A binder for this PAS domain-containing protein from Thermodesulfobacteriota faces a chemically mixed site, where leucines, isoleucines and aromatic rings lie among charged side chains. It has to cover the oily patches without stripping water from polar groups that it cannot supply with a partner. The binder here is a nanobody, and all structures and effects on binding are computed, with none measured.

The target sequence is: MKREIYEALLDTVRSPIVFVDNDHIIRFLNKPAKDRYYGKLRYSDLIGKSLFDCHNKESEKLTKHIHARLMAGEDEVFLKLSDDNYRITVVAVRERSGNLIGYYEHFEELAEPVNSTEPKGR

The starting nanobody is: QVQLQESGGGLVQAGGSLRLSCAASGTILSFYPVGWYRQAPGKERELVAGIFPSGSTNYADSVKSRFTISRDNAKNTVYLQMNSLKPEDTAVYYCAAFRLMIGSYDYWGQGTQVTVSS

Predicted structure:
């Protein structure tokens, strides 16, 4: 009921959303994420798997550091600007009480590339 | 800097065999889902075979029993053994590795041509 409505709403978001809990376990993918990882990339059975099964030790350390910053109260942690002009952040997911329950990666398309002040032309 | 380099393509007669290699630098391939993809002229890129960090594999129906994906962790290399090749297998073959979240990204090789003559 309400859960189905919230999942349907998240499916209207164009970007892939993968929700990971505080134990770094994958718990939810919206439709764009399923299309990317299950359809295009042929992953399977990601729900219930550790995010770290898909990471090396360096990115695991980075993820734990970001998670600690979210636990400490930050709502967003900037990760990078992508080559295709997205600002990528890791976003805290909290209950109304303020307790962190997990995180996801957010993609914001930039109106003007931060790494380039020149028009992309020709 | 992560780089994937395919090798082992070439011209082969129908019924022959080739082994493709995907060697990586700047990352450890066994920590990622890795797939072999192919694209024939005028067609969309398709997954041929995948290997997961767990060692689980999957294959496109059109290549089952003829192709085998494998991994050599000591050489940081993923292989595609292609047997009983058919003209329909002619394509550019790409390897790819994917990071799920925290800087989600794809790493793609430049591709290697496989041409199967009848």

Numbering runs sequentially along each chain rather than following an antibody scheme. Edited positions always belong to the binder, and the residues they touch to the target. Each design is compared with the parent sequence, the best found up to that point.

What follows from F to Y at position 98 and S to K at position 104, both in CDR3? F98 rests against target L41 and Y43, and S104 hydrogen bonds to E105. Predicted affinity decreases, and no reliable binding pose emerges. The added hydroxyl or the long, charged lysine may fit poorly.

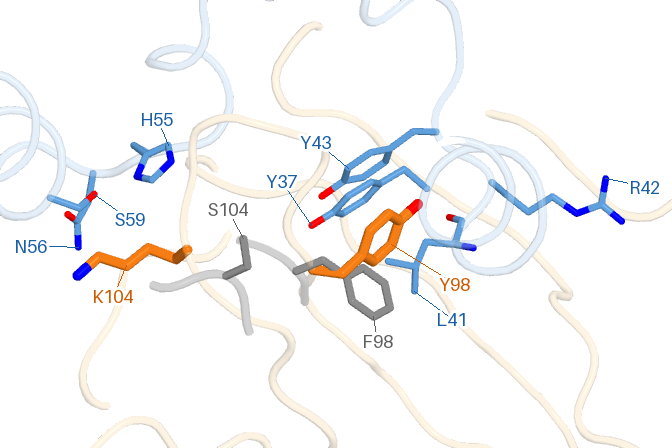
The edits F to Y at position 98 and S to K at position 104 are laid onto the parent pose with target L41, Y43 and H55, with old side chains gray, new ones orange and target residues blue. Only one of the repeated predictions is pictured each time, with dashes for its possible hydrogen bonds; the text counts only contacts that most of the models share.

How does the binder respond to Y to K at position 32, G to L at position 103 and S to R at position 104? In CDR1, Y32 hydrogen bonds to target N56, while G103 and S104 bond to E105. Predicted affinity falls sharply, leaving the pose uncertain. Bulk at adjacent positions could crowd the CDR3 turn.

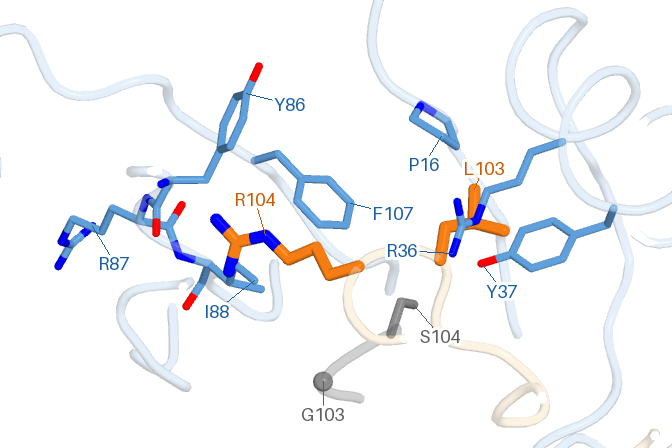
G to L at position 103 and S to R at position 104 are laid onto the parent pose near target R36, Y86 and F107.

What about Y to L at position 32, L to N at position 100 and D to N at position 106? Y32 bonds to target N56, L100 nestles among I26, Y37, Y43, L46 and L51, and D106 forms a salt bridge with R36. The combination is computed to be very unfavorable, with no dependable pose. An amide in leucine's oily pocket is a plausible cause, as is the lost charge.

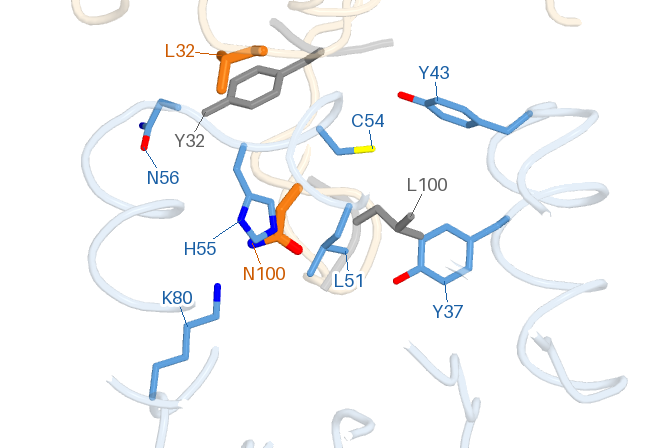
L to N at position 100 and Y to L at position 32 appear with target Y37, L51 and N56.

What happens with P to I at position 33 and S to L at position 104? P33, in CDR1, lies against target Y43 and C54, and S104 bonds to E105. Predicted affinity rises greatly, and this design becomes the parent sequence. I33 keeps proline's partners, while the pose shifts and L104 meets target P16, Y86 and F107, its backbone bonding to R36 and D84. Binder framework residue E44 also pairs with target R42. Covering the hydrophobic patch probably helps, though neither edit is tested alone.

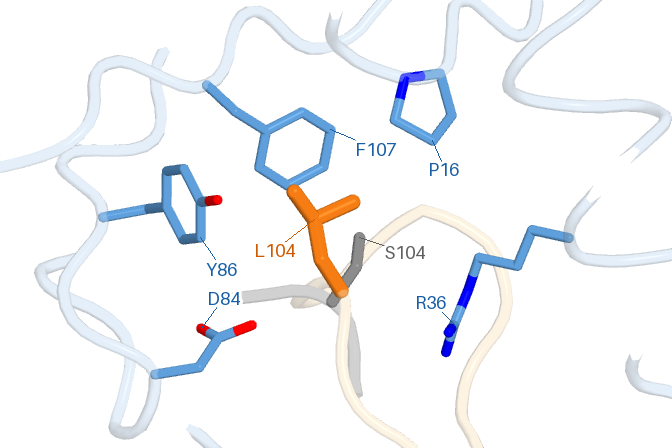
S to L at position 104 is shown with target P16, Y86 and F107, the old binder laid onto the new pose.

Where do G to Y at position 26 and F to R at position 98 lead? G26, in CDR1, has no lasting contact, whereas F98 sits against target Y37, L41 and Y43. Predicted affinity is much lower, and the pose is unresolved. Burying a charge among those side chains would likely be costly.

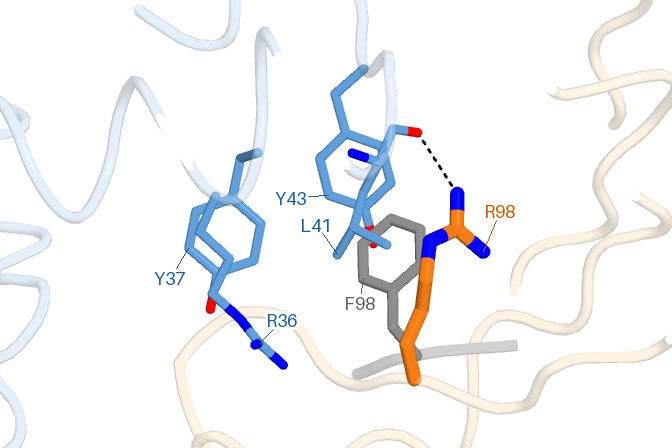
F to R at position 98 is drawn with target Y37, L41 and Y43.

What comes of R to D at position 99 and L to S at position 104? R99 hydrogen bonds to target S59 but lies near the similarly charged K80, and L104 covers P16, Y86 and F107. These edits are expected to reduce affinity greatly, and no convincing pose is found. Any relief of repulsion may be outweighed by uncovering the hydrophobic patch.

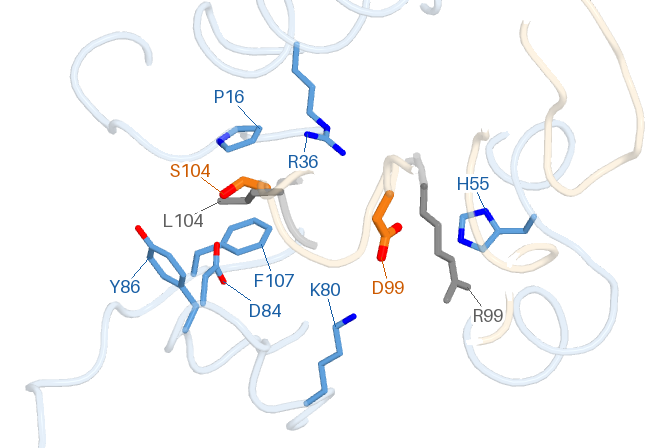
L to S at position 104 and R to D at position 99 appear with target K80, Y86 and F107.

How do V to Y at position 34 in CDR1 and N to D at position 58 in CDR2 fare? Both original residues only graze target Y43. Predicted affinity falls steeply. The Y34 backbone bonds to target Y43 and D58 bonds to S44, but binder R99 loses S59 and D106 loses L41. Position 34 usually points into the nanobody core, so a large ring might disturb the loops.

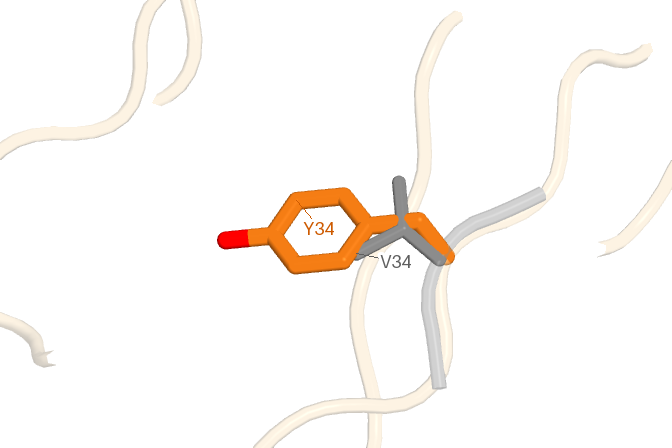
V to Y at position 34 is shown, with no target residue near enough to draw.

And T to N at position 27, V to N at position 34 and R to L at position 99? T27, in CDR1, makes no stable contact, V34 brushes target Y43, and R99 bonds to S59 near K80. Predicted affinity is lower. The asparagines add no contacts, and L99 bonds only through its backbone, to target Y37. Losing the S59 bond or making position 34 polar could be responsible.

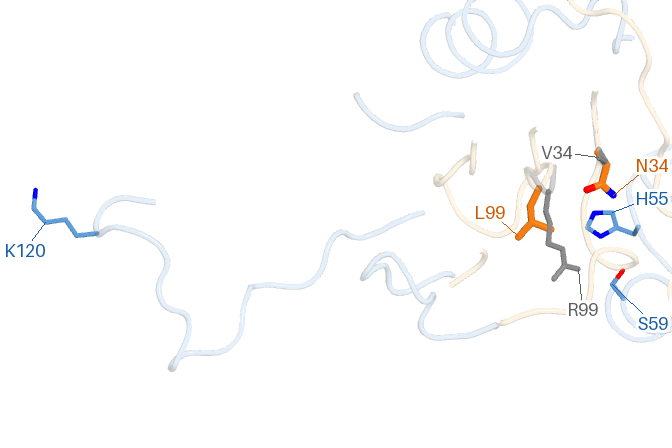
R to L at position 99 and V to N at position 34 are drawn with target H55 and S59.

What is the effect of I to V at position 28 and L to R at position 100? I28, in CDR1, has no regular partner, and L100 touches target Y37 and C54. The pair is computed to be strongly unfavorable and yields no trustworthy pose. Arginine, like asparagine, probably suits this hydrophobic pocket poorly.

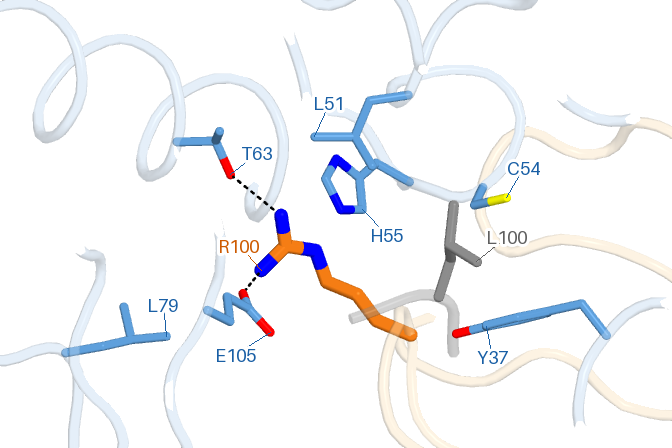
L to R at position 100 appears with target Y37, L51 and C54.

How does CDR3 take R to P at position 99 and Y to V at position 105? R99 bonds to target S59, while Y105 lies against D83 and D84 and hydrogen bonds to both and to R36. Predicted affinity decreases greatly, with the pose in doubt. Proline and branched valine both restrict the backbone and may distort the loop.

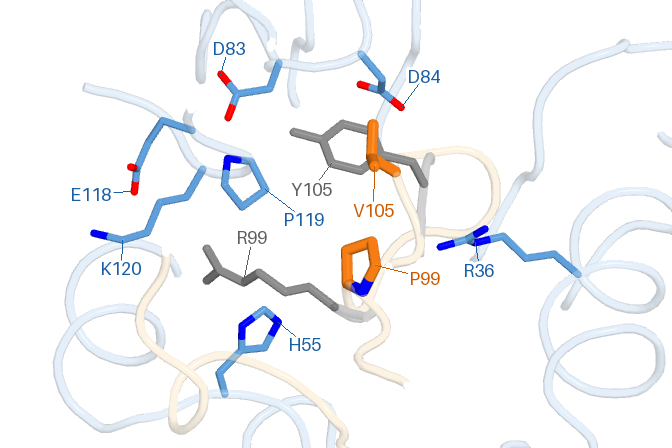
Y to V at position 105 and R to P at position 99 are laid onto the parent pose near target R36, D83 and D84.

What results from Y to N at position 32, F to D at position 98 and R to K at position 99? Y32 now lacks a steady partner, F98 contacts target Y37, L41 and Y43, and R99 bonds to S59. Predicted affinity is far lower, and no pose can be trusted. Lysine preserves the charge at 99, so aspartate in the ring's hydrophobic seat is the likelier cause.

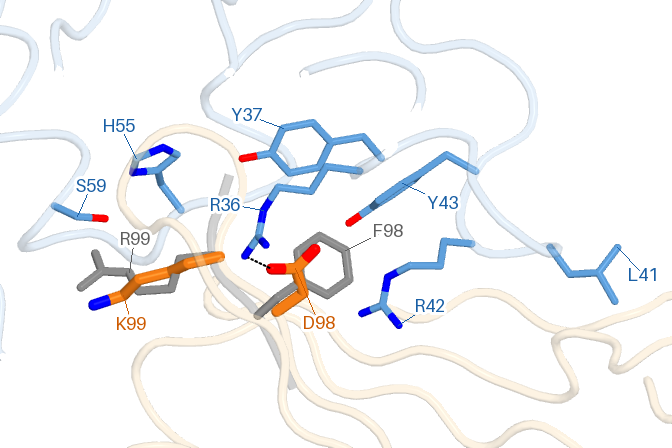
F to D at position 98 and R to K at position 99 are shown with target L41, Y43 and S59.

What do F to W at position 31, V to N at position 34 and L to Y at position 104 bring? F31, in CDR1, touches target N56 and E58, V34 skims Y43, and L104 covers P16, Y86 and F107. They are expected to reduce affinity substantially. W31 keeps only N56, N34 has no steady contact, and Y104 meets R36 and F107 but leaves P16 and Y86. Framework contacts with target R42 and Y43 also disappear, suggesting that the binder sits less snugly.

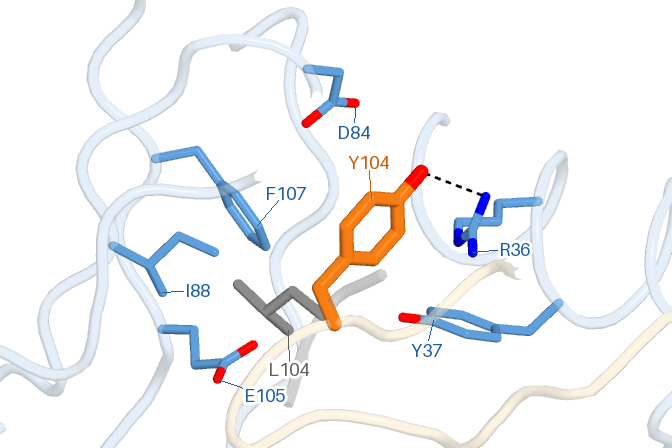
L to Y at position 104 is drawn with target R36 and F107, the old binder laid onto the new pose.

What if the edits are S to A at position 54, N to H at position 58 and D to Q at position 106? S54, in CDR2, hydrogen bonds to target D53, N58 grazes Y43, and D106 forms salt bridges with R36 and K40. Predicted affinity falls. A54 and Q106 merely touch D53 and K40, respectively, and H58 finds no partner. The missing polar bonds offer a likely explanation.

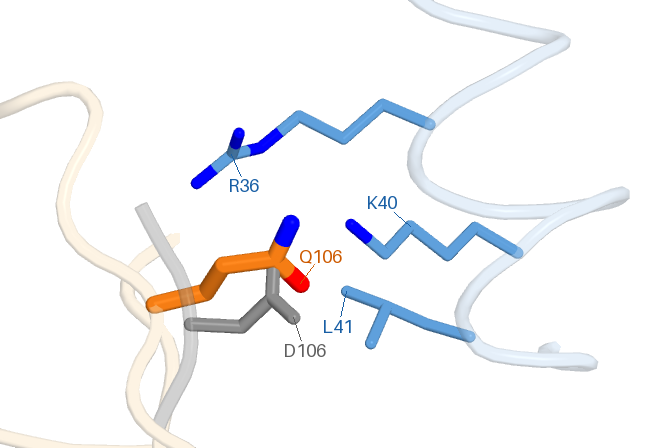
D to Q at position 106 appears with target R36, K40 and L41.

What about R to H at position 99, D to S at position 106 and Y to E at position 107? These CDR3 residues respectively bond to target S59, pair with R36 and K40, and brush D83. Predicted affinity drops heavily, without a credible pose. Serine cannot form the salt bridges, and glutamate may be repelled by target D83.

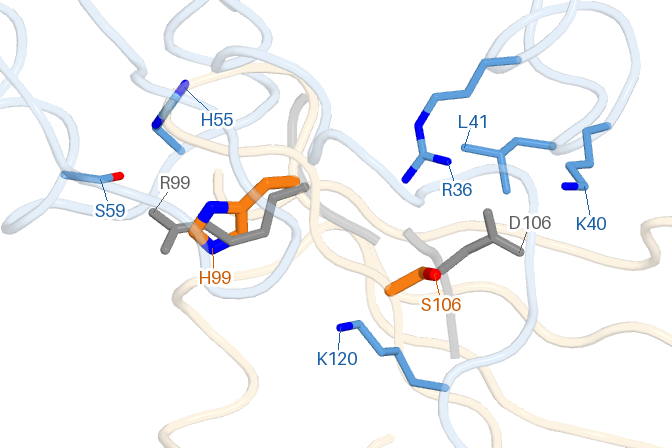
D to S at position 106 and R to H at position 99 are shown with target R36, K40 and S59.

What happens with F to Y at position 52, P to G at position 53 and I to Y at position 102? In CDR2, F52 touches target Y43, K49, D53 and C54, and P53 touches C54, H55 and N56; in CDR3, I102 contacts H55. The set is expected to enhance affinity and is carried forward. Y52 keeps most of its neighbors, and G53 makes only light contact. Y102 lies against target H55 and L79 and hydrogen bonds to T63, with backbone bonds to K80 and E105. A ring with a polar tip seems to suit this mixed pocket, although the CDR2 edits may contribute.

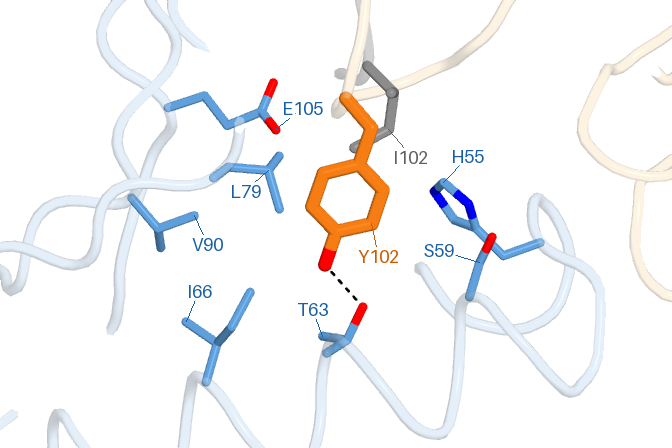
I to Y at position 102 is drawn with target H55, T63, L79 and E105.

How do G to S at position 50 and Y to N at position 105 compare? G50, in CDR2, just reaches target Y43, and Y105 rests on D84. Predicted affinity is essentially unchanged, so the parent sequence stays. S50 bonds to target Y43, and N105 keeps D84 while its backbone bonds to R36. Binder D106 loses its packing against K40 and L41, perhaps cancelling those gains.

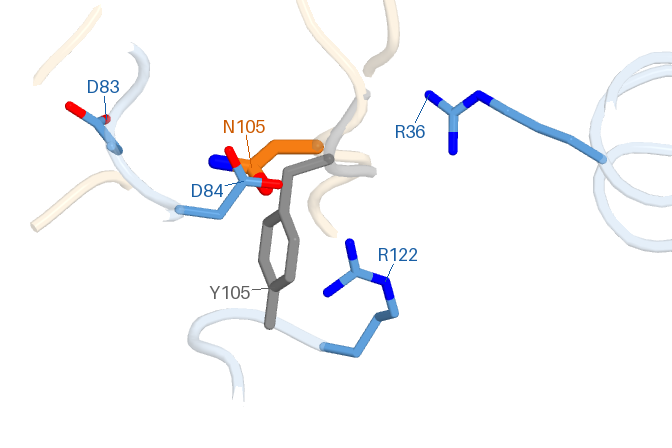
Y to N at position 105 appears with target R36, D83 and D84.

What follows from G to R at position 103 and Y to E at position 105? G103 lightly touches target R36, I88, E105 and F107, and Y105 lies on D84. The pair is computed to be unfavorable. R103 forms a salt bridge with D84, but binder E105 puts a negative charge beside that same aspartate, and the repulsion may outweigh the attraction.

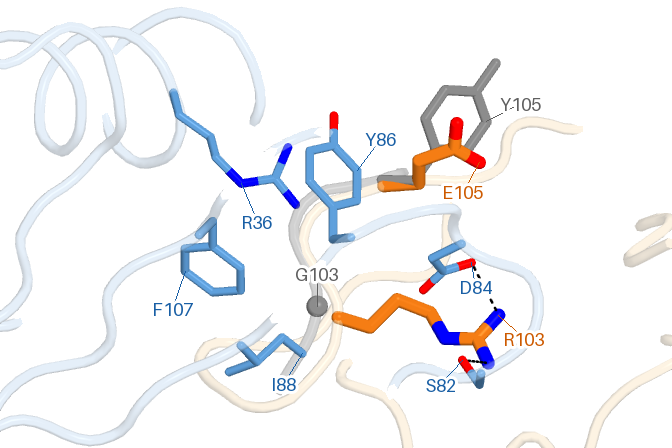
G to R at position 103 and Y to E at position 105 are shown with target R36, D84 and Y86.

Where do N to K at position 58 and L to I at position 100 take the binder? N58 grazes target Y43, while L100 contacts I26, Y37, L46 and C54 and bonds to H55 through its backbone. Predicted affinity increases, giving a new parent sequence. K58 lies against Y43, and I100 keeps all those partners but I26. Binder G103, Y105 and Y107 gain contacts with target R36, Y86 and D84, respectively, though D106 loses its salt bridge with R36. Either the lysine's packing or a resettled CDR3 could account for the gain.

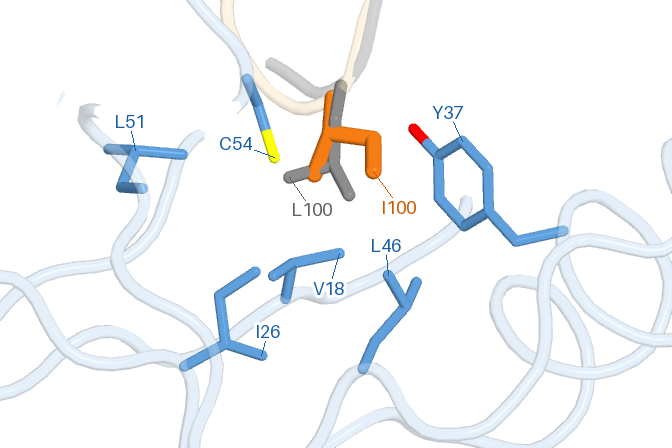
L to I at position 100 is drawn with target I26, Y37, L46 and C54.

What comes of Y to H at position 32, L to G at position 104 and Y to R at position 107? Y32 brushes target D83, L104 covers P16, Y86 and F107, and Y107 bonds to D84. Predicted affinity is much lower. The pose shifts, with H32 reaching target L51 and C54, G104 keeping only a backbone bond to R36, and R107 finding no partner. Exposing the hydrophobic patch again seems a likely cost.

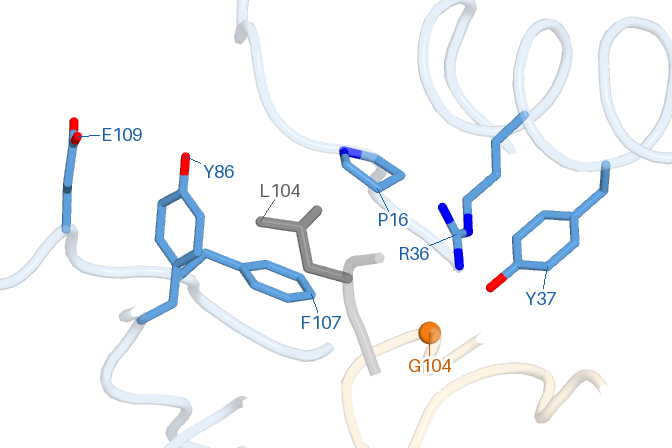
L to G at position 104 appears with target P16, Y86 and F107.

The best design overall carries I33, Y52, G53, K58, I100, Y102 and L104. Its predicted affinity is far higher than that of the starting nanobody, and its modelled interface is confident.

Its sequence is: QVQLQESGGGLVQAGGSLRLSCAASGTILSFYIVGWYRQAPGKERELVAGIYGSGSTKYADSVKSRFTISRDNAKNTVYLQMNSLKPEDTAVYYCAAFRIMYGLYDYWGQGTQVTVSS

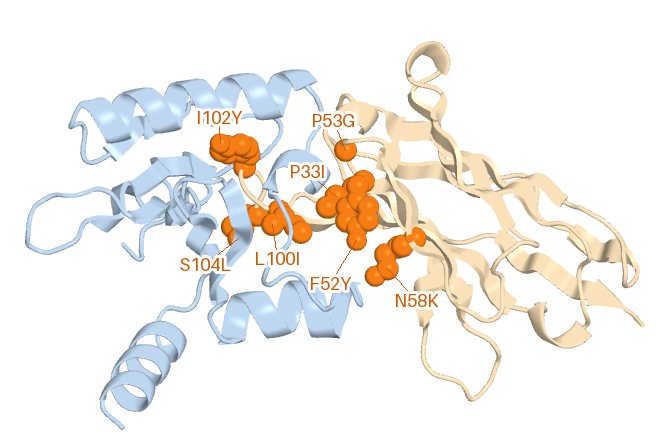
The whole final complex shows the target in pale blue, the binder in pale orange and the side chains that differ from the start as orange spheres.

Because edits came in groups, the preferences at single positions remain inferences. The predictions favor a hydrophobic CDR3 core, with F98 against target Y37, L41 and Y43, an aliphatic residue at 100 beside Y37, L46 and C54, and leucine at 104 over P16, Y86 and F107. Binder M101 adds packing against target L51 and Y103, and tyrosine at 102 combines packing with a hydrogen bond to T63. Outside CDR3, binder I33, Y52 and K58 gather around target Y43, while the framework holds R42.

At the polar rim, the predictions favor keeping binder S54 by target D53, R99 by S59 and D106 by K40. They disfavor polar or charged replacements at 98 and 100, small, charged or tyrosine side chains at 104, tyrosine or asparagine in place of V34, and acidic residues near target D83 and D84.